The binder covered a patch of the target, a response regulatory domain-containing protein, where two helices and their neighbouring loops present tryptophan, methionine and leucine side chains among charged residues. The binder, a 90-residue miniprotein, met this surface with its third and fourth helices. All structures and binding effects described here were computed, not observed in experiments.

Target sequence: MQPTATVLVYSDDSNTREQVRLATGRRPAPDVPLVEFVECATPAAVVKELDKGGIDVCVLDGEAVPMGGMGVCRQIKDEVYNCPPVLLLIGRPQDAWLATWSRADGAVTLPVDPVEFASALASLLRKKSLQQSA

Starting binder sequence: SDEELEEIKKELYKKLKKLVRKAKKDGIPDNQYEIIKKEISEVLSDKEEAKSLAKKILKFISWAVPQSEKKMEKDLKEWLSPYIESLRNQ

The predicted pose of the binder on its target:
Amino acid sequence: MQPTATVLVYSDDSNTREQVRLATGRRPAPDVPLVEFVECATPAAVVKELDKGGIDVCVLDGEAVPMGGMGVCRQIKDEVYNCPPVLLLIGRPQDAWLATWSRADGAVTLPVDPVEFASALASLLRKKSLQQSA
Amino acid sequence: SDEELEEIKKELYKKLKKLVRKAKKDGIPDNQYEIIKKEISEVLSDKEEAKSLAKKILKFISWAVPQSEKKMEKDLKEWLSPYIESLRNQ
């Protein structure tokens, strides 16, 4: 297990990115690595960072403008080799169908609830660890 | 009813395909959201659902404009089916 995990967070809204950081703290659960963030404000930045490698999980804001995280998710799942697990932020619980369309690995609702978000992020970090050990 | 939902799906597909094609040709106008909301209100009677859907359609159009026509049509069909299913479950 690596001592740190790198989490990409995409939103055009810096307040949303801050909410993600605050909800994560140093790590979202005791059994996962300390988290370091890569923040992206645009879809192009997301693709660029993923092309560098080293991203363990992506958190994508589905409410971001203009394109939103669902389209970004669908694109990177199609185009990025070994695309990391994706956690989507969605506006309402009934919008979960967009996570399905985008092929996201999980979704949580906005505003960011620290308990729900930390649990979801930890789950994806554990899933990434299993994929690496396989 | 299932018949009503299938008609909604057909009408949304027709309207959305036209909106994406127009945006590909002419660009996304500043009032795109209002155009979409008006179009969707003709299909959905629930005012709040129509507003919510219009916001999502604006994002879909933004994502779809740079795509090929074939990919856009495929992705739109795959987008609408789960949306319609979400209405069935409400």

Each trial introduced mutations into the template, meaning the best binder so far, and was judged against it.

## Trial 1: Trp79Phe

Binder Trp79, in helix 4, rested against target Trp97 and Trp101. One would expect the Trp79Phe variant to bind far more tightly than the starting design, and it became the template. Phe79 kept both tryptophan contacts and added target Leu98, while binder Leu53 reached target Trp97 and binder Lys59 reached target Met70. The smaller ring probably let the helices settle more closely.

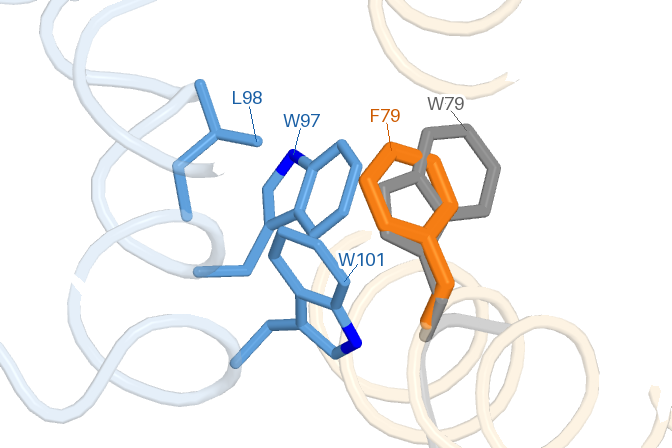
Trp79Phe, with the old side chain in gray, the new one in orange, and target Trp97, Leu98 and Trp101 in blue. These views use one predicted model apiece and draw its polar contacts as dashes; only those that persist from model to model count as bonds in the text.

## Trial 2: Lys56Arg and Asp75Glu

Binder Lys56, in helix 3, formed a salt bridge with target Asp95 and lay against Trp97 and Leu98, near the like-charged Arg92. Binder Asp75, in helix 4, paired with target Arg74 and made a backbone hydrogen bond to Trp101. The prediction for the pair was a large setback. No reliable complex emerged. Both mutations preserved charge, suggesting that length or shape mattered at one or both sites.

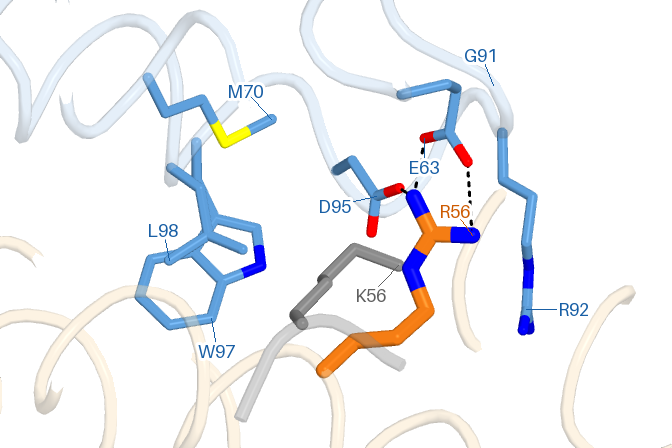
Lys56Arg among target residues including Arg92, Asp95, Trp97 and Leu98.

## Trial 3: Lys59Leu

Binder Lys59, in helix 3, lay along target Glu63, Met67, Gly68 and Met70. After Lys59Leu, the binder showed a large loss in predicted affinity and could not be placed with confidence. A branched hydrocarbon may suit this partly acidic loop less well than a long, flexible chain with a positive tip.

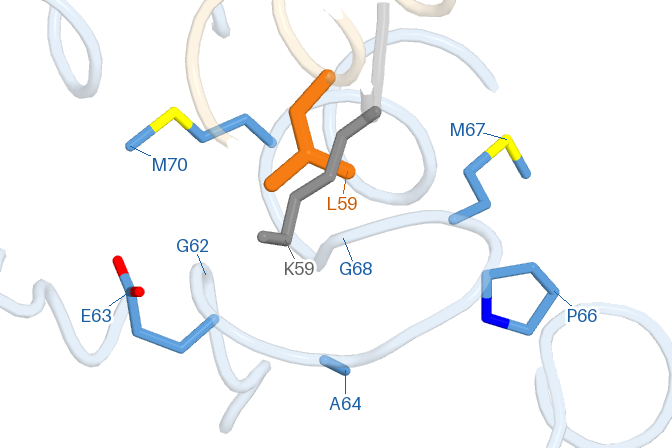
Lys59Leu beside target residues including Glu63, Met67, Gly68 and Met70.

## Trial 4: Glu49Asp and Asp75Ala

Binder Glu49, in helix 3, formed a salt bridge with target Arg92, as binder Asp75 did with target Arg74. Introduced together, the mutations severely impaired modelled binding, leaving no dependable pose. Shortening one acid and removing the other may have disrupted both bridges, though neither effect was isolated.

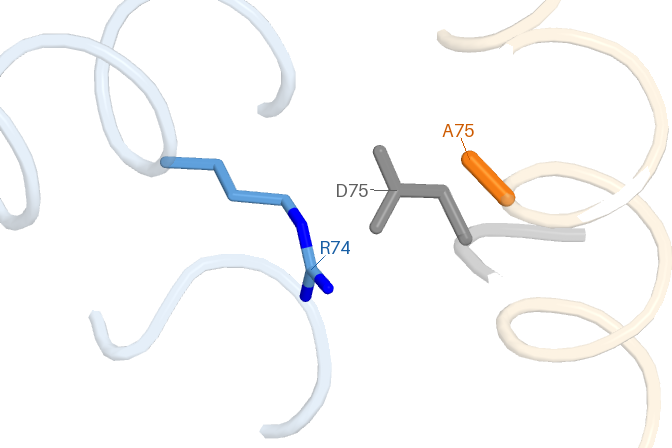
Asp75Ala near target Arg74, with the variant laid onto the template's pose.

## Trial 5: Ser62Phe

Binder Ser62, in helix 3, touched target Pro66. In silico, the Ser62Phe variant's affinity was about level with that of the template, which was retained. The ring added target Met67 and binder Phe79 reached target Met70, but binder Lys59 lost both methionines. These gains and losses plausibly cancelled.

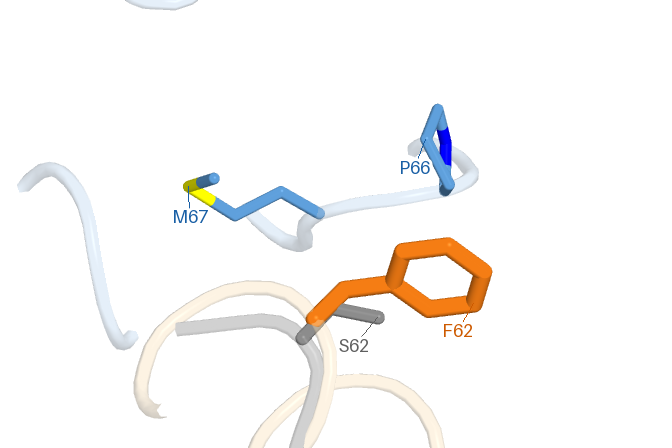
Ser62Phe beside target Pro66 and Met67.

## Trial 6: Glu49Lys and Glu78His

Binder Glu49 paired with target Arg92, and binder Glu78, in helix 4, with target Arg74. The two mutations badly compromised predicted affinity, and the binder's placement became uncertain. Each took an acid away from an arginine, and Lys49 may also have introduced repulsion.

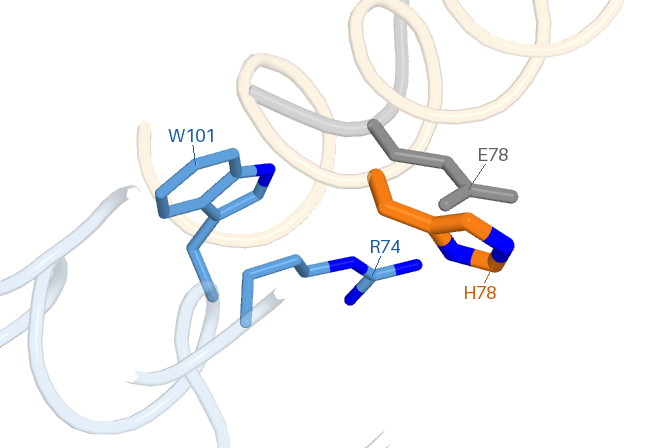
Glu78His with target Arg74 and Trp101.

## Trial 7: Asp75Leu and Phe79Val

Binder Asp75 engaged target Arg74 and Trp101, while binder Phe79 sat against target Trp97, Leu98 and Trp101. One would expect this variant to bind far more weakly than the template. It yielded no trustworthy complex. Leucine cannot form a salt bridge, and valine may be too small to replace the ring, so either could have been responsible.

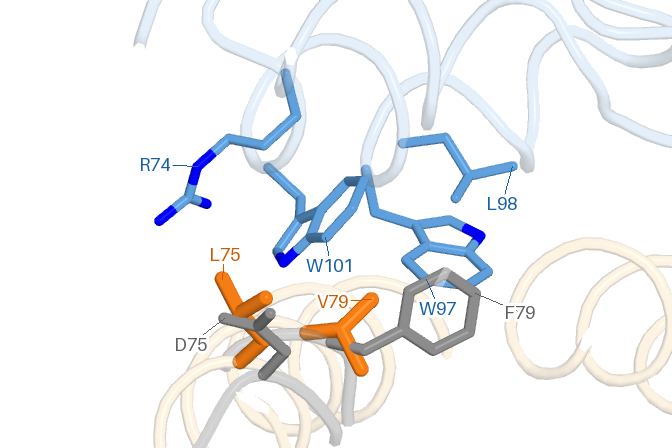
Phe79Val and Asp75Leu with target Arg74, Trp97, Leu98 and Trp101.

## Trial 8: Lys56Arg and Tyr83Phe

Binder Lys56 contacted target Asp95, Trp97 and Leu98, and binder Tyr83, in helix 4, leaned on target Trp97. The computed result was a major setback. Phe83 kept its contact. Arg56 retained Asp95 and Leu98 but left Trp97, reaching target Glu63, Met70 and the Gly62 backbone. Binder Lys59 traded target Met67 and Gly68 for hydrogen bonds to the backbone of Glu63 and Ala64. This rearrangement, together with trial 2, cast suspicion on the arginine without isolating it.

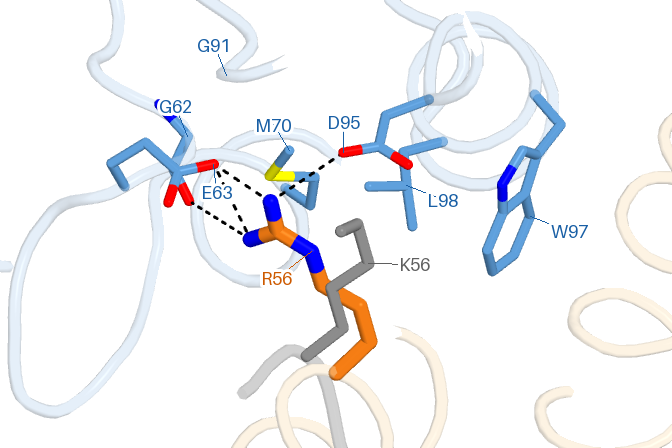
Lys56Arg among target residues including Gly62, Glu63, Met70, Asp95 and Trp97.

## Trial 9: Lys37Leu and Trp63Tyr

Binder Lys37, in helix 2, had no lasting contact with the target. Binder Trp63, in helix 3, lay against target Met67, Gly71, Arg74 and Trp101. After both mutations, the binder showed a gain in predicted affinity and became the template. Tyr63 kept the same partners and Leu37 gained none, so the contacts did not explain the gain. Tyrosine may have fitted better, or leucine may have steadied the binder's fold.

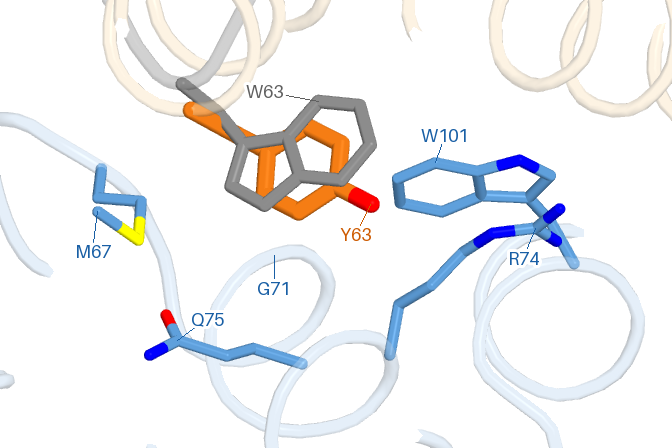
Trp63Tyr with target Met67, Gly71, Arg74, Gln75 and Trp101.

## Trial 10: Ser62Trp and Tyr63Lys

Binder Ser62 touched target Pro66, and binder Tyr63 sat among target Met67, Gly71, Arg74 and Trp101. When introduced into the template, the pair greatly impaired computed binding. Both positions kept their partners, but Lys63 brought a positive charge close to target Arg74, and binder Phe79 lost target Leu98. Repulsion and loss of the ring were likely causes, although the bulky Trp62 could have contributed.

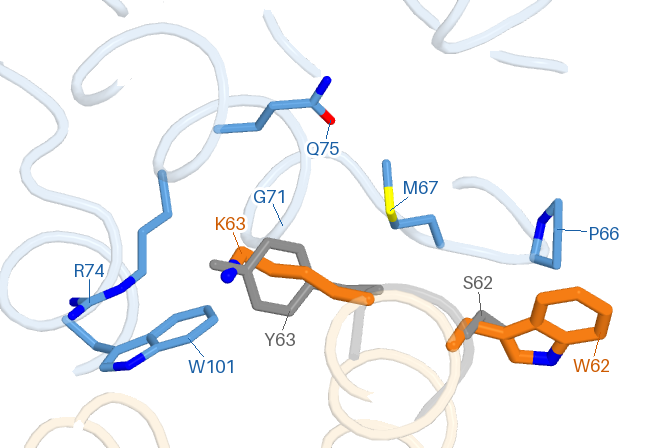
Tyr63Lys and Ser62Trp with target residues including Pro66, Met67, Arg74 and Trp101.

## Trial 11: Glu49Arg

Binder Glu49 held the salt bridge to target Arg92. In silico, the Glu49Arg variant's affinity fell far below the template's, and no convincing pose was found. This single mutation showed that the position mattered on its own, presumably because an attractive pair became two repelling arginines.

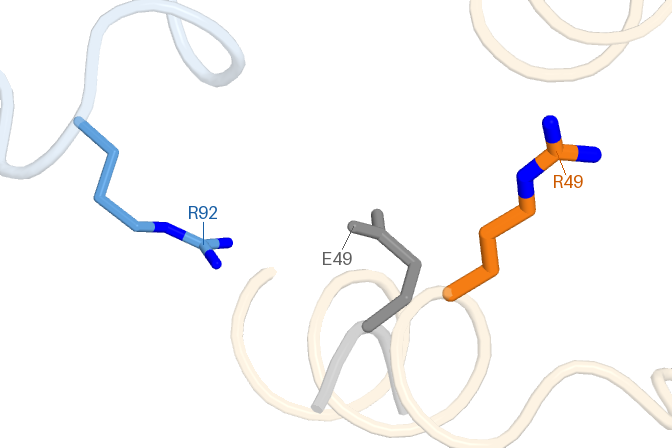
Glu49Arg with target Arg92.

## Trial 12: Leu58Ile and Tyr63Gly

Binder Leu58, in helix 3, only grazed target Pro66, whereas binder Tyr63 contacted target Met67, Gly71, Arg74 and Trp101. The mutations severely compromised modelled affinity. Ile58 still grazed the proline, but Gly63 kept only a faint contact with Met67, and binder Phe79 lost target Leu98. Glycine probably left a gap at the interface and may have loosened the helix.

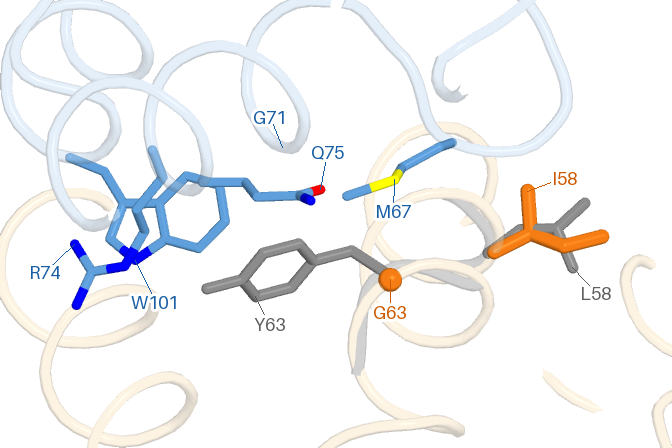
Tyr63Gly and Leu58Ile with target Met67, Gly71, Arg74, Gln75 and Trp101.

## Trial 13: Asp75Asn and Pro82Leu

Binder Asp75 engaged target Arg74 and Trp101, and binder Pro82, also in helix 4, touched target Trp97 and Thr100. One would expect this variant to bind about as tightly as the template, which stayed in place. Asn75 hydrogen-bonded to Arg74 and kept the backbone bond to Trp101, while Leu82 met Thr100 and Trp101. A neutral polar partner for the arginine may therefore suffice, unless the leucine offset a loss.

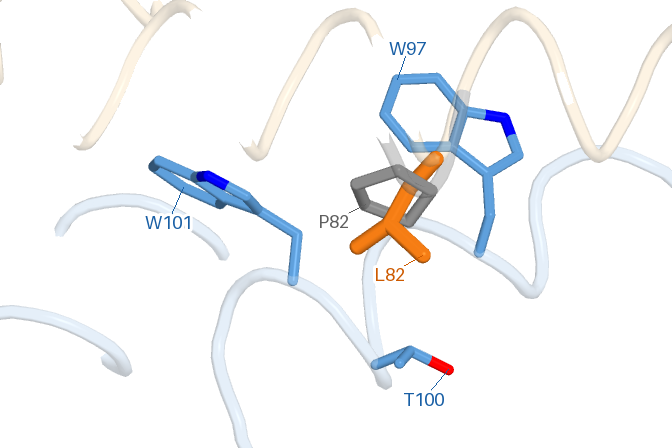
Pro82Leu with target Trp97, Thr100 and Trp101.

## Trial 14: Ser62His

Binder Ser62 rested on Pro66 in the target's loop. The prediction for Ser62His was an essentially neutral change, and it was not carried forward. His62 added target Met67, target Met70 exchanged binder Lys59 for Phe79, and binder Pro82 lost target Thr100. As with phenylalanine, the ring seemed to redistribute packing without improving it.

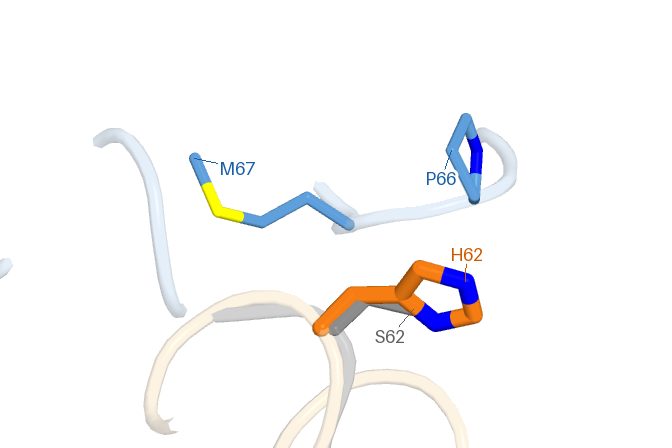
Ser62His beside target Pro66 and Met67.

## Trial 15: Leu58Glu and Phe60Ile

Binder Leu58 brushed target Pro66, and binder Phe60, also in helix 3, pressed against target Trp101. After these mutations, the binder showed a steep loss in predicted affinity and had no well-defined placement. Isoleucine may have been a poor substitute for aromatic packing, or the new charge at position 58 may have unsettled the binder.

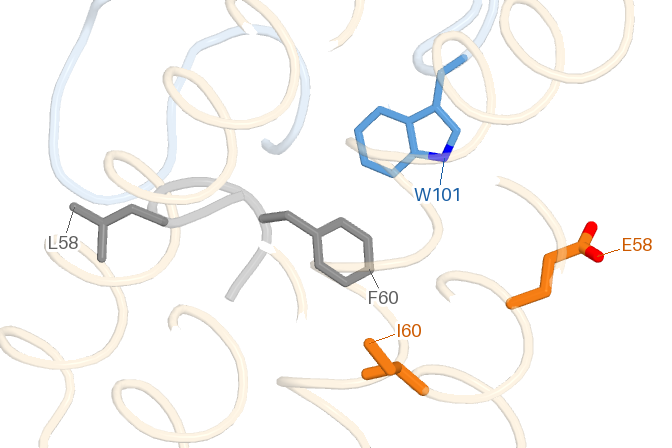
Phe60Ile and Leu58Glu with target Trp101, the variant being laid onto the template's pose.

## Trial 16: Glu49Asp and Phe60Asp

Binder Glu49 paired with target Arg92, and binder Phe60 met target Trp101. Introduced together, the aspartates greatly impaired modelled binding, and no reliable complex resulted. Burying a carboxylate in place of a hydrophobic ring is usually costly, and the shorter acid at position 49 may have added to the damage.

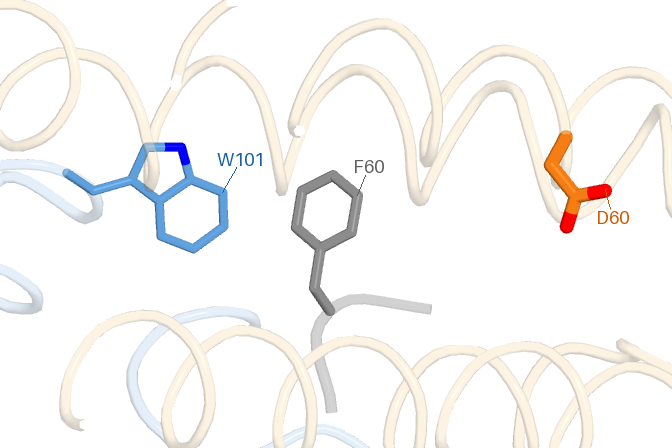
Phe60Asp near target Trp101, with the variant laid onto the template's pose.

## Trial 17: Ser62Tyr and Ser86Phe

Binder Ser62 touched target Pro66, and binder Ser86, in helix 4, touched target Trp97. In silico, the variant's affinity was roughly on par with the template's, and neither mutation was kept. Tyr62 added target Met67, Phe86 added target Gln94, and target Met70 again exchanged binder Lys59 for Phe79. The added contacts were perhaps too peripheral to help.

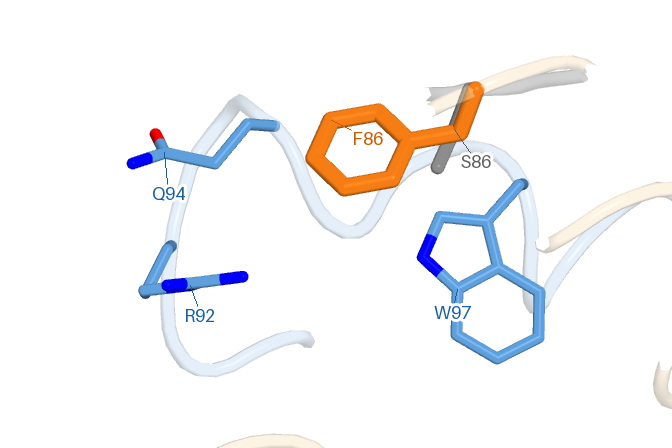
Ser86Phe with target Arg92, Gln94 and Trp97.

## The resulting design

The best design came from trial 9 and carried Lys37Leu, Trp63Tyr and Trp79Phe. Its interface was modelled with confidence, and its predicted binding was far better than that of the starting design.

Final binder sequence: SDEELEEIKKELYKKLKKLVRKAKKDGIPDNQYEIILKEISEVLSDKEEAKSLAKKILKFISYAVPQSEKKMEKDLKEFLSPYIESLRNQ

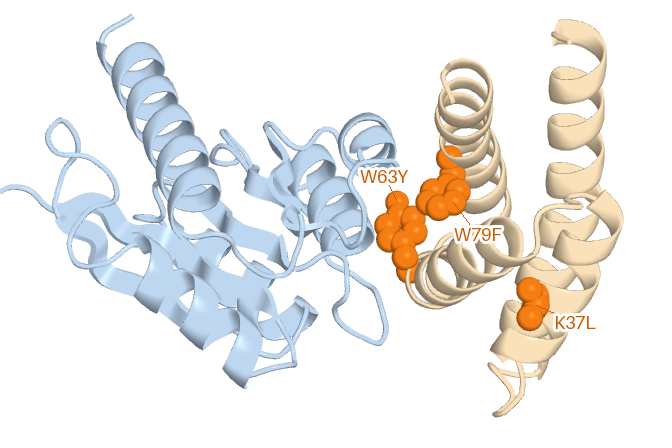
The whole final complex, with the target in pale blue, the binder in pale orange, and the side chains changed from the start as orange spheres.

The predictions favored an aromatic core of binder Phe60, Tyr63 and Phe79 around target Trp101, with Phe79 also reaching target Trp97 and Leu98. Fit seemed to matter more than bulk, since phenylalanine clearly outperformed tryptophan at position 79. Every variant lacking a ring at one of these sites fared much worse, although each carried a second mutation.

Around that core, the predictions favored binder Glu49 opposite target Arg92, binder Lys56 beside target Asp95, and binder Lys59 along the target's Glu63 loop. Target Arg74 was served by binder Glu78 and a short polar residue at position 75, either aspartate or possibly asparagine. Binder positions 62, 82 and 86 accepted some larger side chains without evident benefit. The clearest things to avoid were a positive charge at binder position 49 and leucine at 59, while paired mutations also argued against arginine at 56 and lysine or glycine at 63.